Client: The target is the electron transfer flavoprotein alpha/beta-subunit N-terminal domain-containing protein from an Acidimicrobiaceae bacterium.

Target sequence: MEITWDVIDSHAYQFRNIGVKADTSVLVLGDRSSEPSIRDVARLALQSIGAPVVEVLSTAAFSGETQYENFTTELVSSCFSSSDYVIDCTIEKLTRNLDLDSIERSGTQIFVEGENTWIPVGETAKHR

Starting binder: MKPVFIIIVRDPTEKAQELLRKILKKISEDGDVIVLEGPLTDEQIDKLMDILENPKSREEAVEQLSELFGDMTKEELEELVDKYDRIFKNFKPN

The two are predicted to dock like this:
Amino acid sequence: MEITWDVIDSHAYQFRNIGVKADTSVLVLGDRSSEPSIRDVARLALQSIGAPVVEVLSTAAFSGETQYENFTTELVSSCFSSSDYVIDCTIEKLTRNLDLDSIERSGTQIFVEGENTWIPVGETAKHR
Amino acid sequence: MKPVFIIIVRDPTEKAQELLRKILKKISEDGDVIVLEGPLTDEQIDKLMDILENPKSREEAVEQLSELFGDMTKEELEELVDKYDRIFKNFKPN
């Protein structure tokens, strides 16, 4: 994907519509399978809003269903619950397959990438 | 196999540094997380992942990373490689 200012602005508009503001903390989640450009678009769009961003990339060889069996709840929960939003850019849509209870109790909202849109996951989806 | 997370903070604001510190405070054990800070390009990140996931030897991985990250010391690069190997055992003969 070619990154243009129009693409960045489109994603920033969407992030503002879901409630991202300046000083809203955001964790951008990726894996080896995800397109680097979508992680960059998300980062640049969030930075244009003024939202602080930390990116998290998995270096493990995730393939099929076994990667979800190896995820530790404590590490994932600690990382994800530390931000206001998690923006999931993984091909496998990793957050759709996690036990989100502790993360959502912290108030963290979770969205996954869906063909240039951002789709809410878990309790976030139920309340939108 | 446990996933290894690379935490990347590019062009950080003070607020991004606060978020990073909050995450690290909650993480209880070294070896599950690699933290990279600074103006990293996507090319550097992709090459890093290639080196760490497809190593032939510890020494070769350190050499390749030194070419990629010219501002890191050999000791820092050895720590990065050794942390990754602790999790995945990619370099040790078995």

Consultant: Every structure and change in binding we discuss is a computed prediction, not a measurement.

Client: The first candidate has M1N, I7N and D32L. Binder Met1 makes a backbone hydrogen bond to target Asn70, Ile7 grazes target Val54, Glu55 and Val56, and Asp32 grazes target Leu75. Is predicted binding stronger or weaker?

Consultant: Much weaker, with no reliable placement on the target. Polar asparagine may unsettle the binder's first strand, which pairs with a target strand, but any of the substitutions could be responsible.

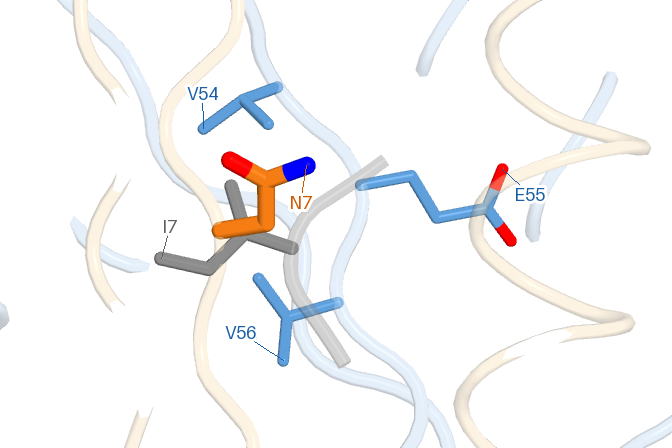
Binder substitution I7N near target Val54, Glu55 and Val56, with the old side chain gray, the new one orange and target residues blue. The close-ups each come from a single predicted structure, whose polar contacts are dashed; the discussion ignores those that don't recur across predictions.

Client: Are I6D, K15A and D50E bad news? On the target, Ile6 pairs its backbone with Leu57 and touches Thr59, Lys15 rests on Pro52, and Asp50 forms a salt bridge with Arg32.

Consultant: Yes, predicted binding falls. Asp6 keeps the pairing but leaves target Thr59, Ala15 still meets Pro52, and Glu50 loses the salt bridge. That loss, or a charge beside hydrophobic target Leu57, could explain it.

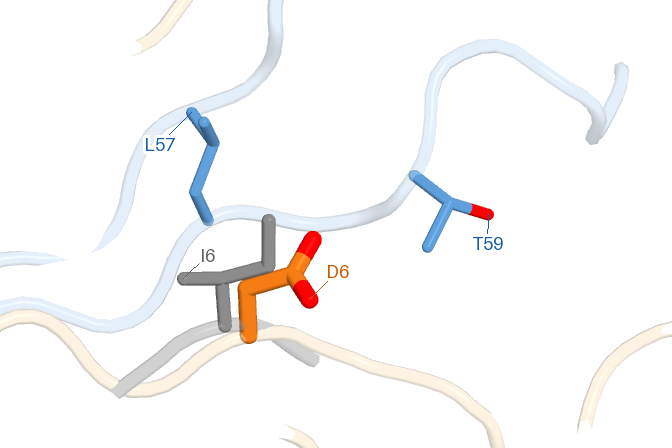
I6D beside target Leu57 and Thr59.

Client: With V4L, F5L and K15A, would the binder hold more firmly? Val4 hydrogen-bonds through its backbone to target Thr59, Phe5 lies against target Val56, Ser58, Phe71, Leu75 and Val76, and Lys15 meets target Pro52.

Consultant: About as firmly, by prediction, so the starting design remains the incumbent. Leu4 retains backbone pairing and reaches target Leu75, Leu5 contacts target Val56, Val76 and Cys79, and Ala15 keeps Pro52. The leucines seem to redistribute hydrophobic contact without improving it.

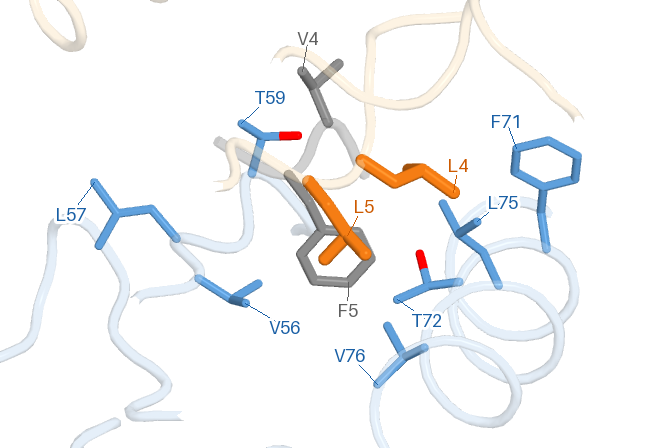
F5L and V4L among target Val56, Thr59, Phe71, Leu75 and Val76.

Client: How does A16L, L19A and I27E fare against the incumbent? Ala16 skims target Pro52, Val53 and Val54, Leu19 contacts target Ser25, Val54 and Ser83, and Ile27 touches target Leu75.

Consultant: Far worse in the prediction, which finds no dependable complex. Plausibly the binder's first helix suffers from crowding at 16, a cavity at 19 or a charge against target Leu75.

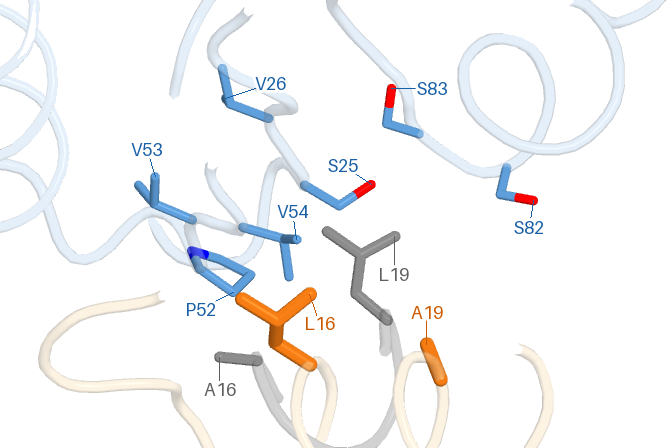
L19A and A16L, laid onto the earlier design's pose, near target Ser25, Pro52, Val54 and Ser83.

Client: Do I6L, A16S and L19F do anything to binding? Again, Ile6 meets target Leu57 and Thr59, Ala16 skims target Pro52 through Val54, and Leu19 contacts target Ser25, Val54 and Ser83.

Consultant: Yes, they strengthen predicted binding, and this becomes the incumbent. Leu6 keeps only the backbone pairing, and Ser16 settles against target Pro52. Phe19 retains leucine's partners and adds target Val26, Leu27, Pro52 and Val53, while binder Lys15 gains a hydrogen bond to target Ala22's backbone. The ring probably fills this largely hydrophobic pocket better, though its contribution isn't isolated.

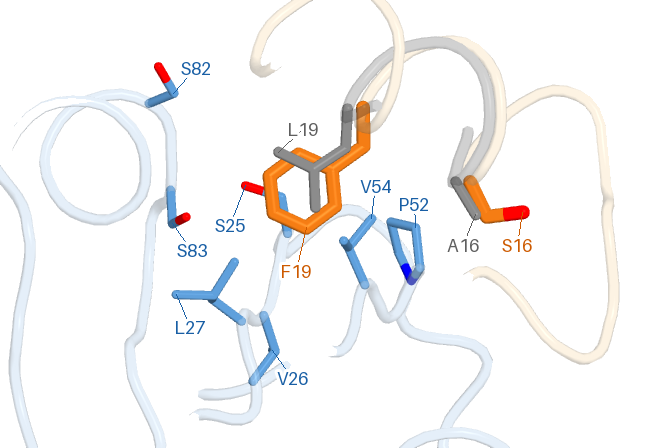
L19F and A16S with target Ser25, Val26, Leu27, Pro52, Val54 and Ser83.

Client: Is binding preserved with F5D, I7K and F19L? Phe5 now touches target Ser58, Leu75 and Val76, Ile7 grazes target Val54 through Val56, and Phe19 occupies that pocket.

Consultant: No, predicted binding drops sharply, and no trustworthy arrangement emerges. Leucine at 19 docks in the starting design, so I suspect the charges introduced into the strand's hydrophobic face.

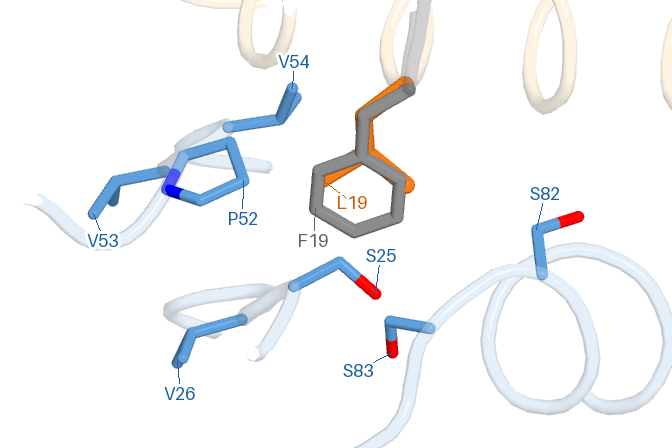
F19L near target Ser25, Val26, Pro52, Val54 and Ser83.

Client: Stronger or weaker with L6I, V9A and F19L? Leu6 pairs with target Leu57, Val9 brushes target Val53 and Val54, and Phe19 sits in its pocket.

Consultant: Weaker, as modelled. Ile6 keeps the pairing, Ala9 makes no lasting contact, and Leu19 reaches only target Ser25, Val54 and Ser83. That fits the ring mattering, although the other substitutions may contribute.

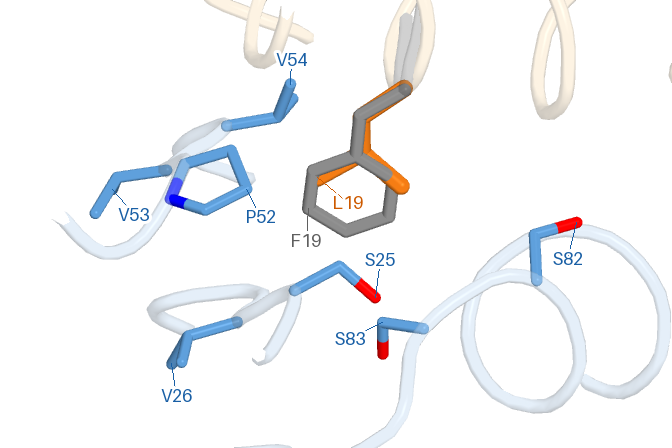
F19L with target Ser25, Val26, Pro52, Val53, Val54 and Ser83.

Client: Would V4L, I27V and M49L hurt? Val4 bonds to target Thr59, Ile27 touches target Leu75, and Met49 lies against target Arg32 and Thr59.

Consultant: Yes, they lower predicted binding. All three keep their partners, and Leu4 adds packing against target Thr59, while binder Leu52 loses it. These contacts don't clearly explain the decline.

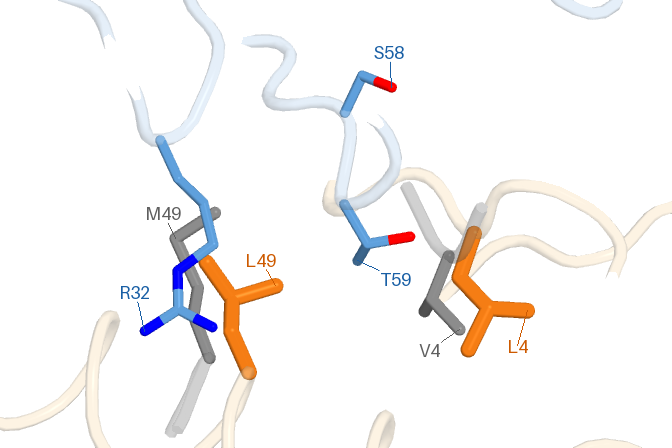
V4L and M49L near target Arg32, Ser58 and Thr59.

Client: Would F19Y, I23Q and D42F give a firmer hold? Phe19 fills the pocket by target Val26 and Leu27, Ile23 contacts target Val54 and Cys79, and Asp42 touches target Pro36, close to the like-charged Asp40.

Consultant: No, the predicted hold is far looser. Tyr19 merely brushes target Ser82 and Ser83, Gln23 trades its packing for a hydrogen bond to Ser82, and Phe42 lies on target Pro36 and Asp40. The pocket may not accommodate tyrosine's hydroxyl, and glutamine removes hydrophobic support nearby.

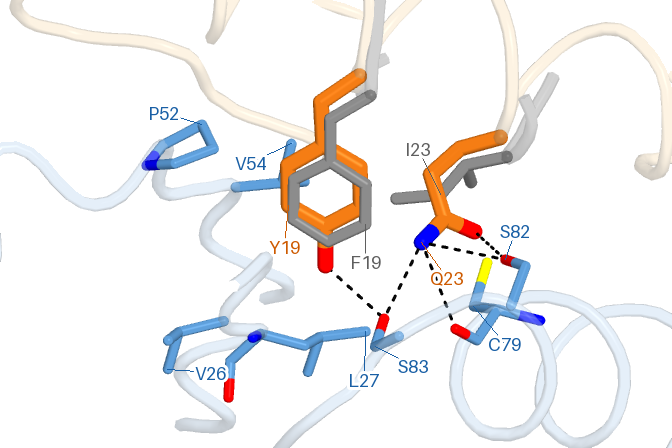
F19Y and I23Q with target Val26, Leu27, Val54, Cys79, Ser82 and Ser83.

Client: How does I27T, D30K and L77I compare? Ile27 touches target Leu75, while Asp30 and Leu77 have no stable target contact.

Consultant: It fares better in the prediction and becomes the incumbent. Thr27 contacts target Leu75, Ser78 and Cys79. Lys30 lies along Leu75 and Ser78, hydrogen-bonding to the latter, while Ile77 stays off the interface. Binder Lys2 also gains target Phe71. Lysine's long chain and polar tip probably suit this partly polar helix face, though the credit can't be divided.

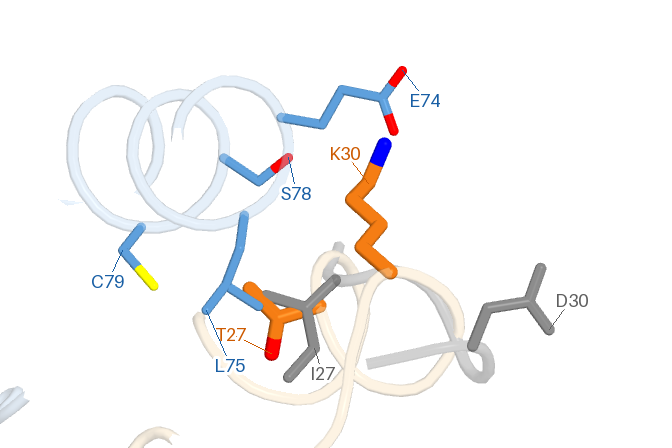
I27T and D30K against target Glu74, Leu75, Ser78 and Cys79.

Client: Do P3V, K15A and G70P affect binding? Pro3 rests on target Tyr68. Lys15 touches target Pro52 and hydrogen-bonds to the backbones of target Ala22 and Gly50. Gly70 has no lasting contact.

Consultant: Yes, they weaken predicted binding. Val3 moves to target Ala60 and Phe62, Pro70 stays clear, and Ala15 keeps Pro52 but loses both hydrogen bonds. The starting design lacks those bonds, which may be why the earlier K15A candidate with V4L and F5L breaks even.

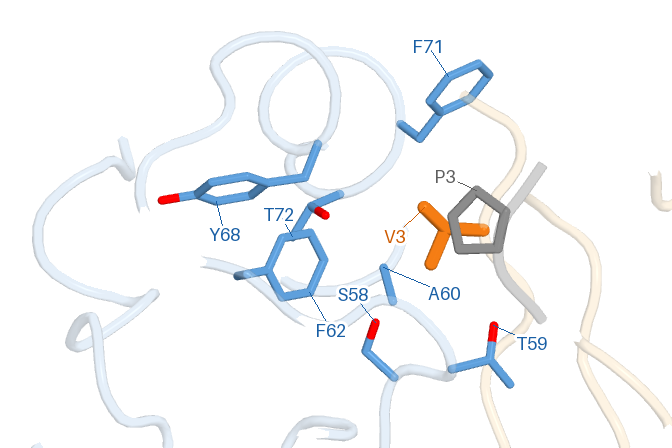
P3V near target Ala60, Phe62, Tyr68 and Phe71.

Client: Does binding survive V4L, K15A and S66K? Val4 bonds to and lies against target Thr59, Lys15 has those hydrogen bonds, and Ser66 is off the interface.

Consultant: It is predicted to be reduced. Leu4 keeps valine's contacts and Lys66 adds none. Ala15 again cannot bond to target Ala22 and Gly50, a likely cost.

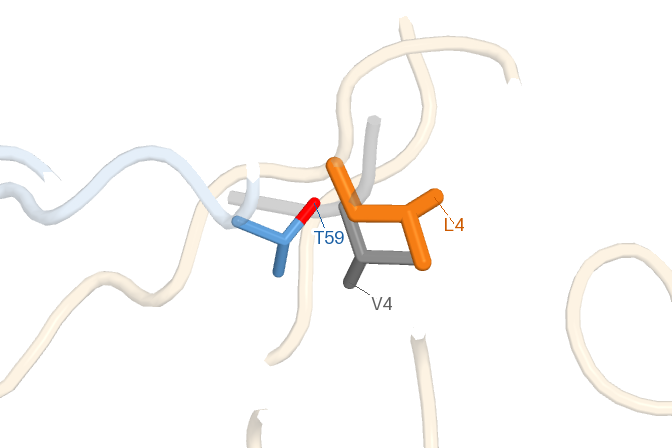
V4L beside target Thr59.

Client: And V4L and K15A with D32P: stronger or weaker? Val4 and Lys15 start as just described, and Asp32 grazes target Phe71.

Consultant: Weaker, the prediction says. Leu4 holds target Thr59 and Pro32 settles onto target Phe71, but binder Lys2 loses that ring and binder Ile7 loses target Val56. The missing Lys15 hydrogen bonds are again suspect, though V4L is shared too.

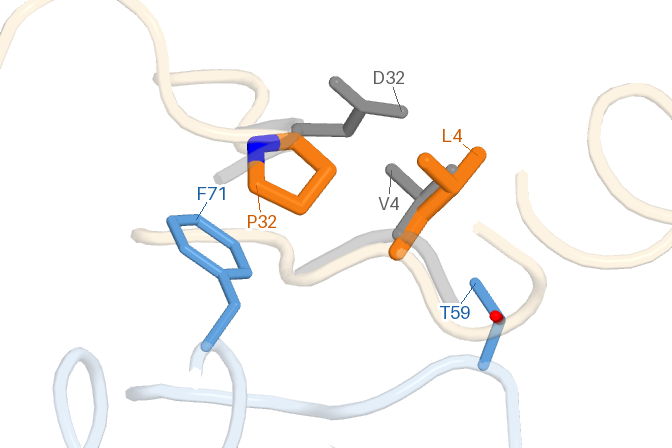
V4L and D32P with target Thr59 and Phe71.

Client: Are P3V, V4L and E75K bad news? Pro3 sits on target Tyr68, Val4 on target Thr59, and Glu75 makes no persistent contact.

Consultant: Yes, predicted binding declines. Val3 shifts to target Asn70, Leu4 keeps Thr59, and Lys75 stays clear. Binder Lys2, Phe5 and Ile7 each lose a contact, despite some gains elsewhere. Lys15 is retained here, so disturbing the entry to the binder's strand may carry its own cost.

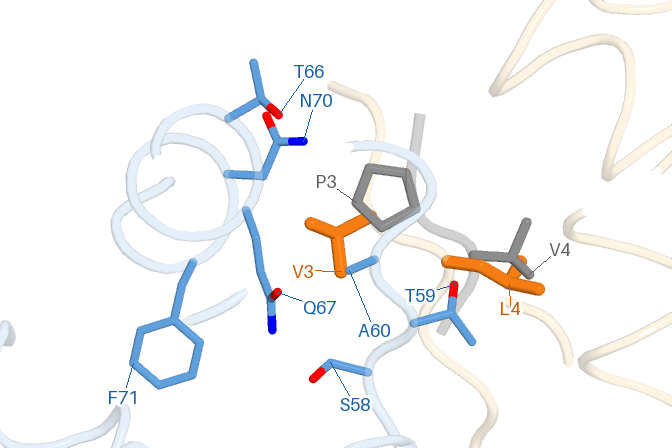
P3V and V4L near target Thr59, Ala60, Asn70 and Phe71.

Client: Would K2Y, D11N and F19L tighten the grip? Lys2 lies on target Phe71, Asp11 brushes target Gln47, and Phe19 occupies its pocket.

Consultant: No, the modelled grip loosens. Tyr2 only skims target Tyr68, though Asn11 hydrogen-bonds to target Gln47. Leu19 touches target Ser25, Val54, Ser82 and Ser83 but misses Val26, Leu27, Pro52 and Val53, again suggesting that leucine underfills the pocket.

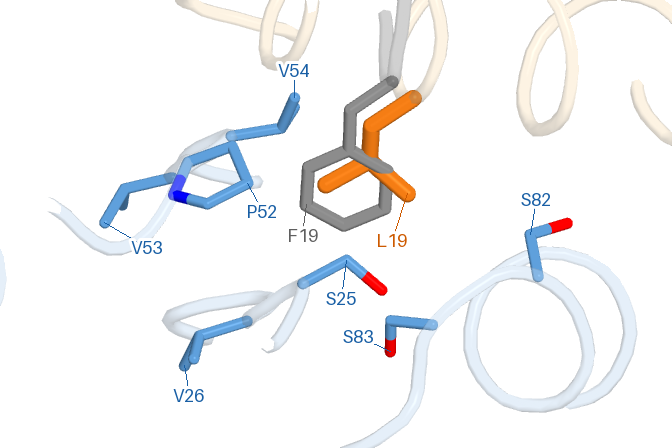
F19L among target Ser25, Val26, Pro52, Val54, Ser82 and Ser83.

Client: How does M1Y, P3I and I45V fare? Met1 grazes target Tyr68, Pro3 rests on it, and Ile45 grazes target Leu57.

Consultant: Worse, by prediction. Tyr1 brushes target Asn70, Ile3 lies against it, and Val45 still just reaches target Leu57. Binder Lys2 loses target Phe71. Proline's rigidity may help position this end of the binder, but no candidate tests that alone.

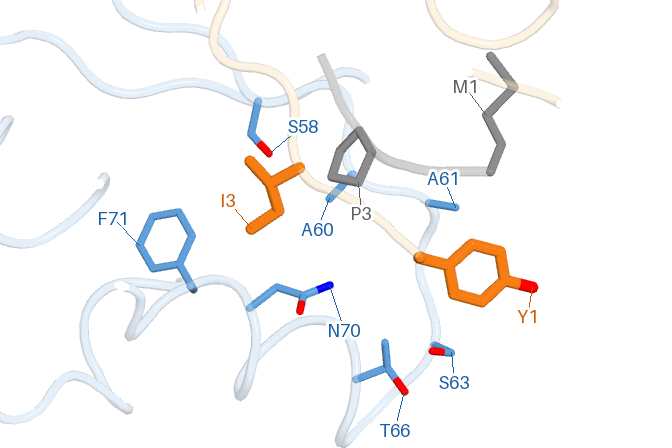
P3I and M1Y near target Ala60, Thr66, Asn70 and Phe71.

Client: Do M1Q, R10A and K15R change anything? Met1 grazes target Tyr68. Arg10 forms salt bridges with target Asp40 and Glu55, near the positive Arg39 and Arg43. Lys15 engages target Ala22, Gly50 and Pro52.

Consultant: Yes, predicted binding weakens and the binder shifts. Gln1 has no lasting contact, Arg15 keeps lysine's partners, and Ala10 only skims target Val53 and Val54. Binder Val4 loses its hydrogen bonds to target Thr59. The salt bridges probably help hold the strand in place despite the nearby positive charges.

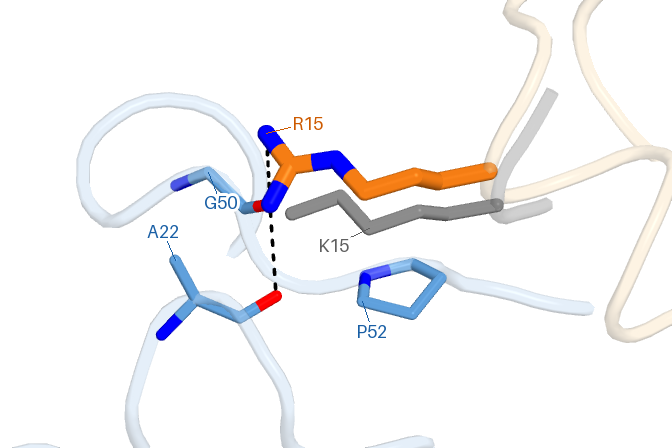
K15R with target Ala22, Gly50 and Pro52.

Client: Which design comes out best overall?

Consultant: The incumbent carrying I6L, A16S, L19F, I27T, D30K and L77I. It is predicted to bind far better than the start, with a confidently modelled interface.

Final binder: MKPVFLIIVRDPTEKSQEFLRKILKKTSEKGDVIVLEGPLTDEQIDKLMDILENPKSREEAVEQLSELFGDMTKEEIEELVDKYDRIFKNFKPN

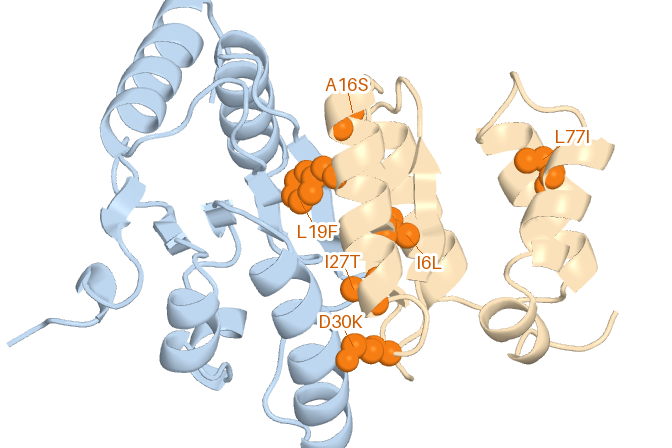
The whole final complex, with the target pale blue, the binder pale orange and side chains that differ from the start as orange spheres.

Client: What does this target want from a binder?

Consultant: The predictions favor a strand whose positions 4, 6 and 8 pair backbones with target Thr59, Leu57 and Glu55, with hydrophobic side chains at 5 and 7. On the first helix, they favor phenylalanine at 19 in the pocket by target Val26, Leu27 and Val54, supported by Ile23, and a long basic side chain at 15 reaching the backbones of target Ala22 and Gly50. Binder Thr27 and Lys30 suit the target helix around Leu75 and Ser78. Salt bridges complete the interface, from binder Arg10 to target Asp40 and Glu55, and from binder Asp50 and Glu53 to target Arg32.

They disfavor charged or polar replacements at 5 through 7, smaller residues or tyrosine at 19, replacing Pro3, and removing the bonds made by Arg10 or Lys15. Leucine at 4 brings no evident benefit. Since substitutions always come in groups, each preference remains an inference.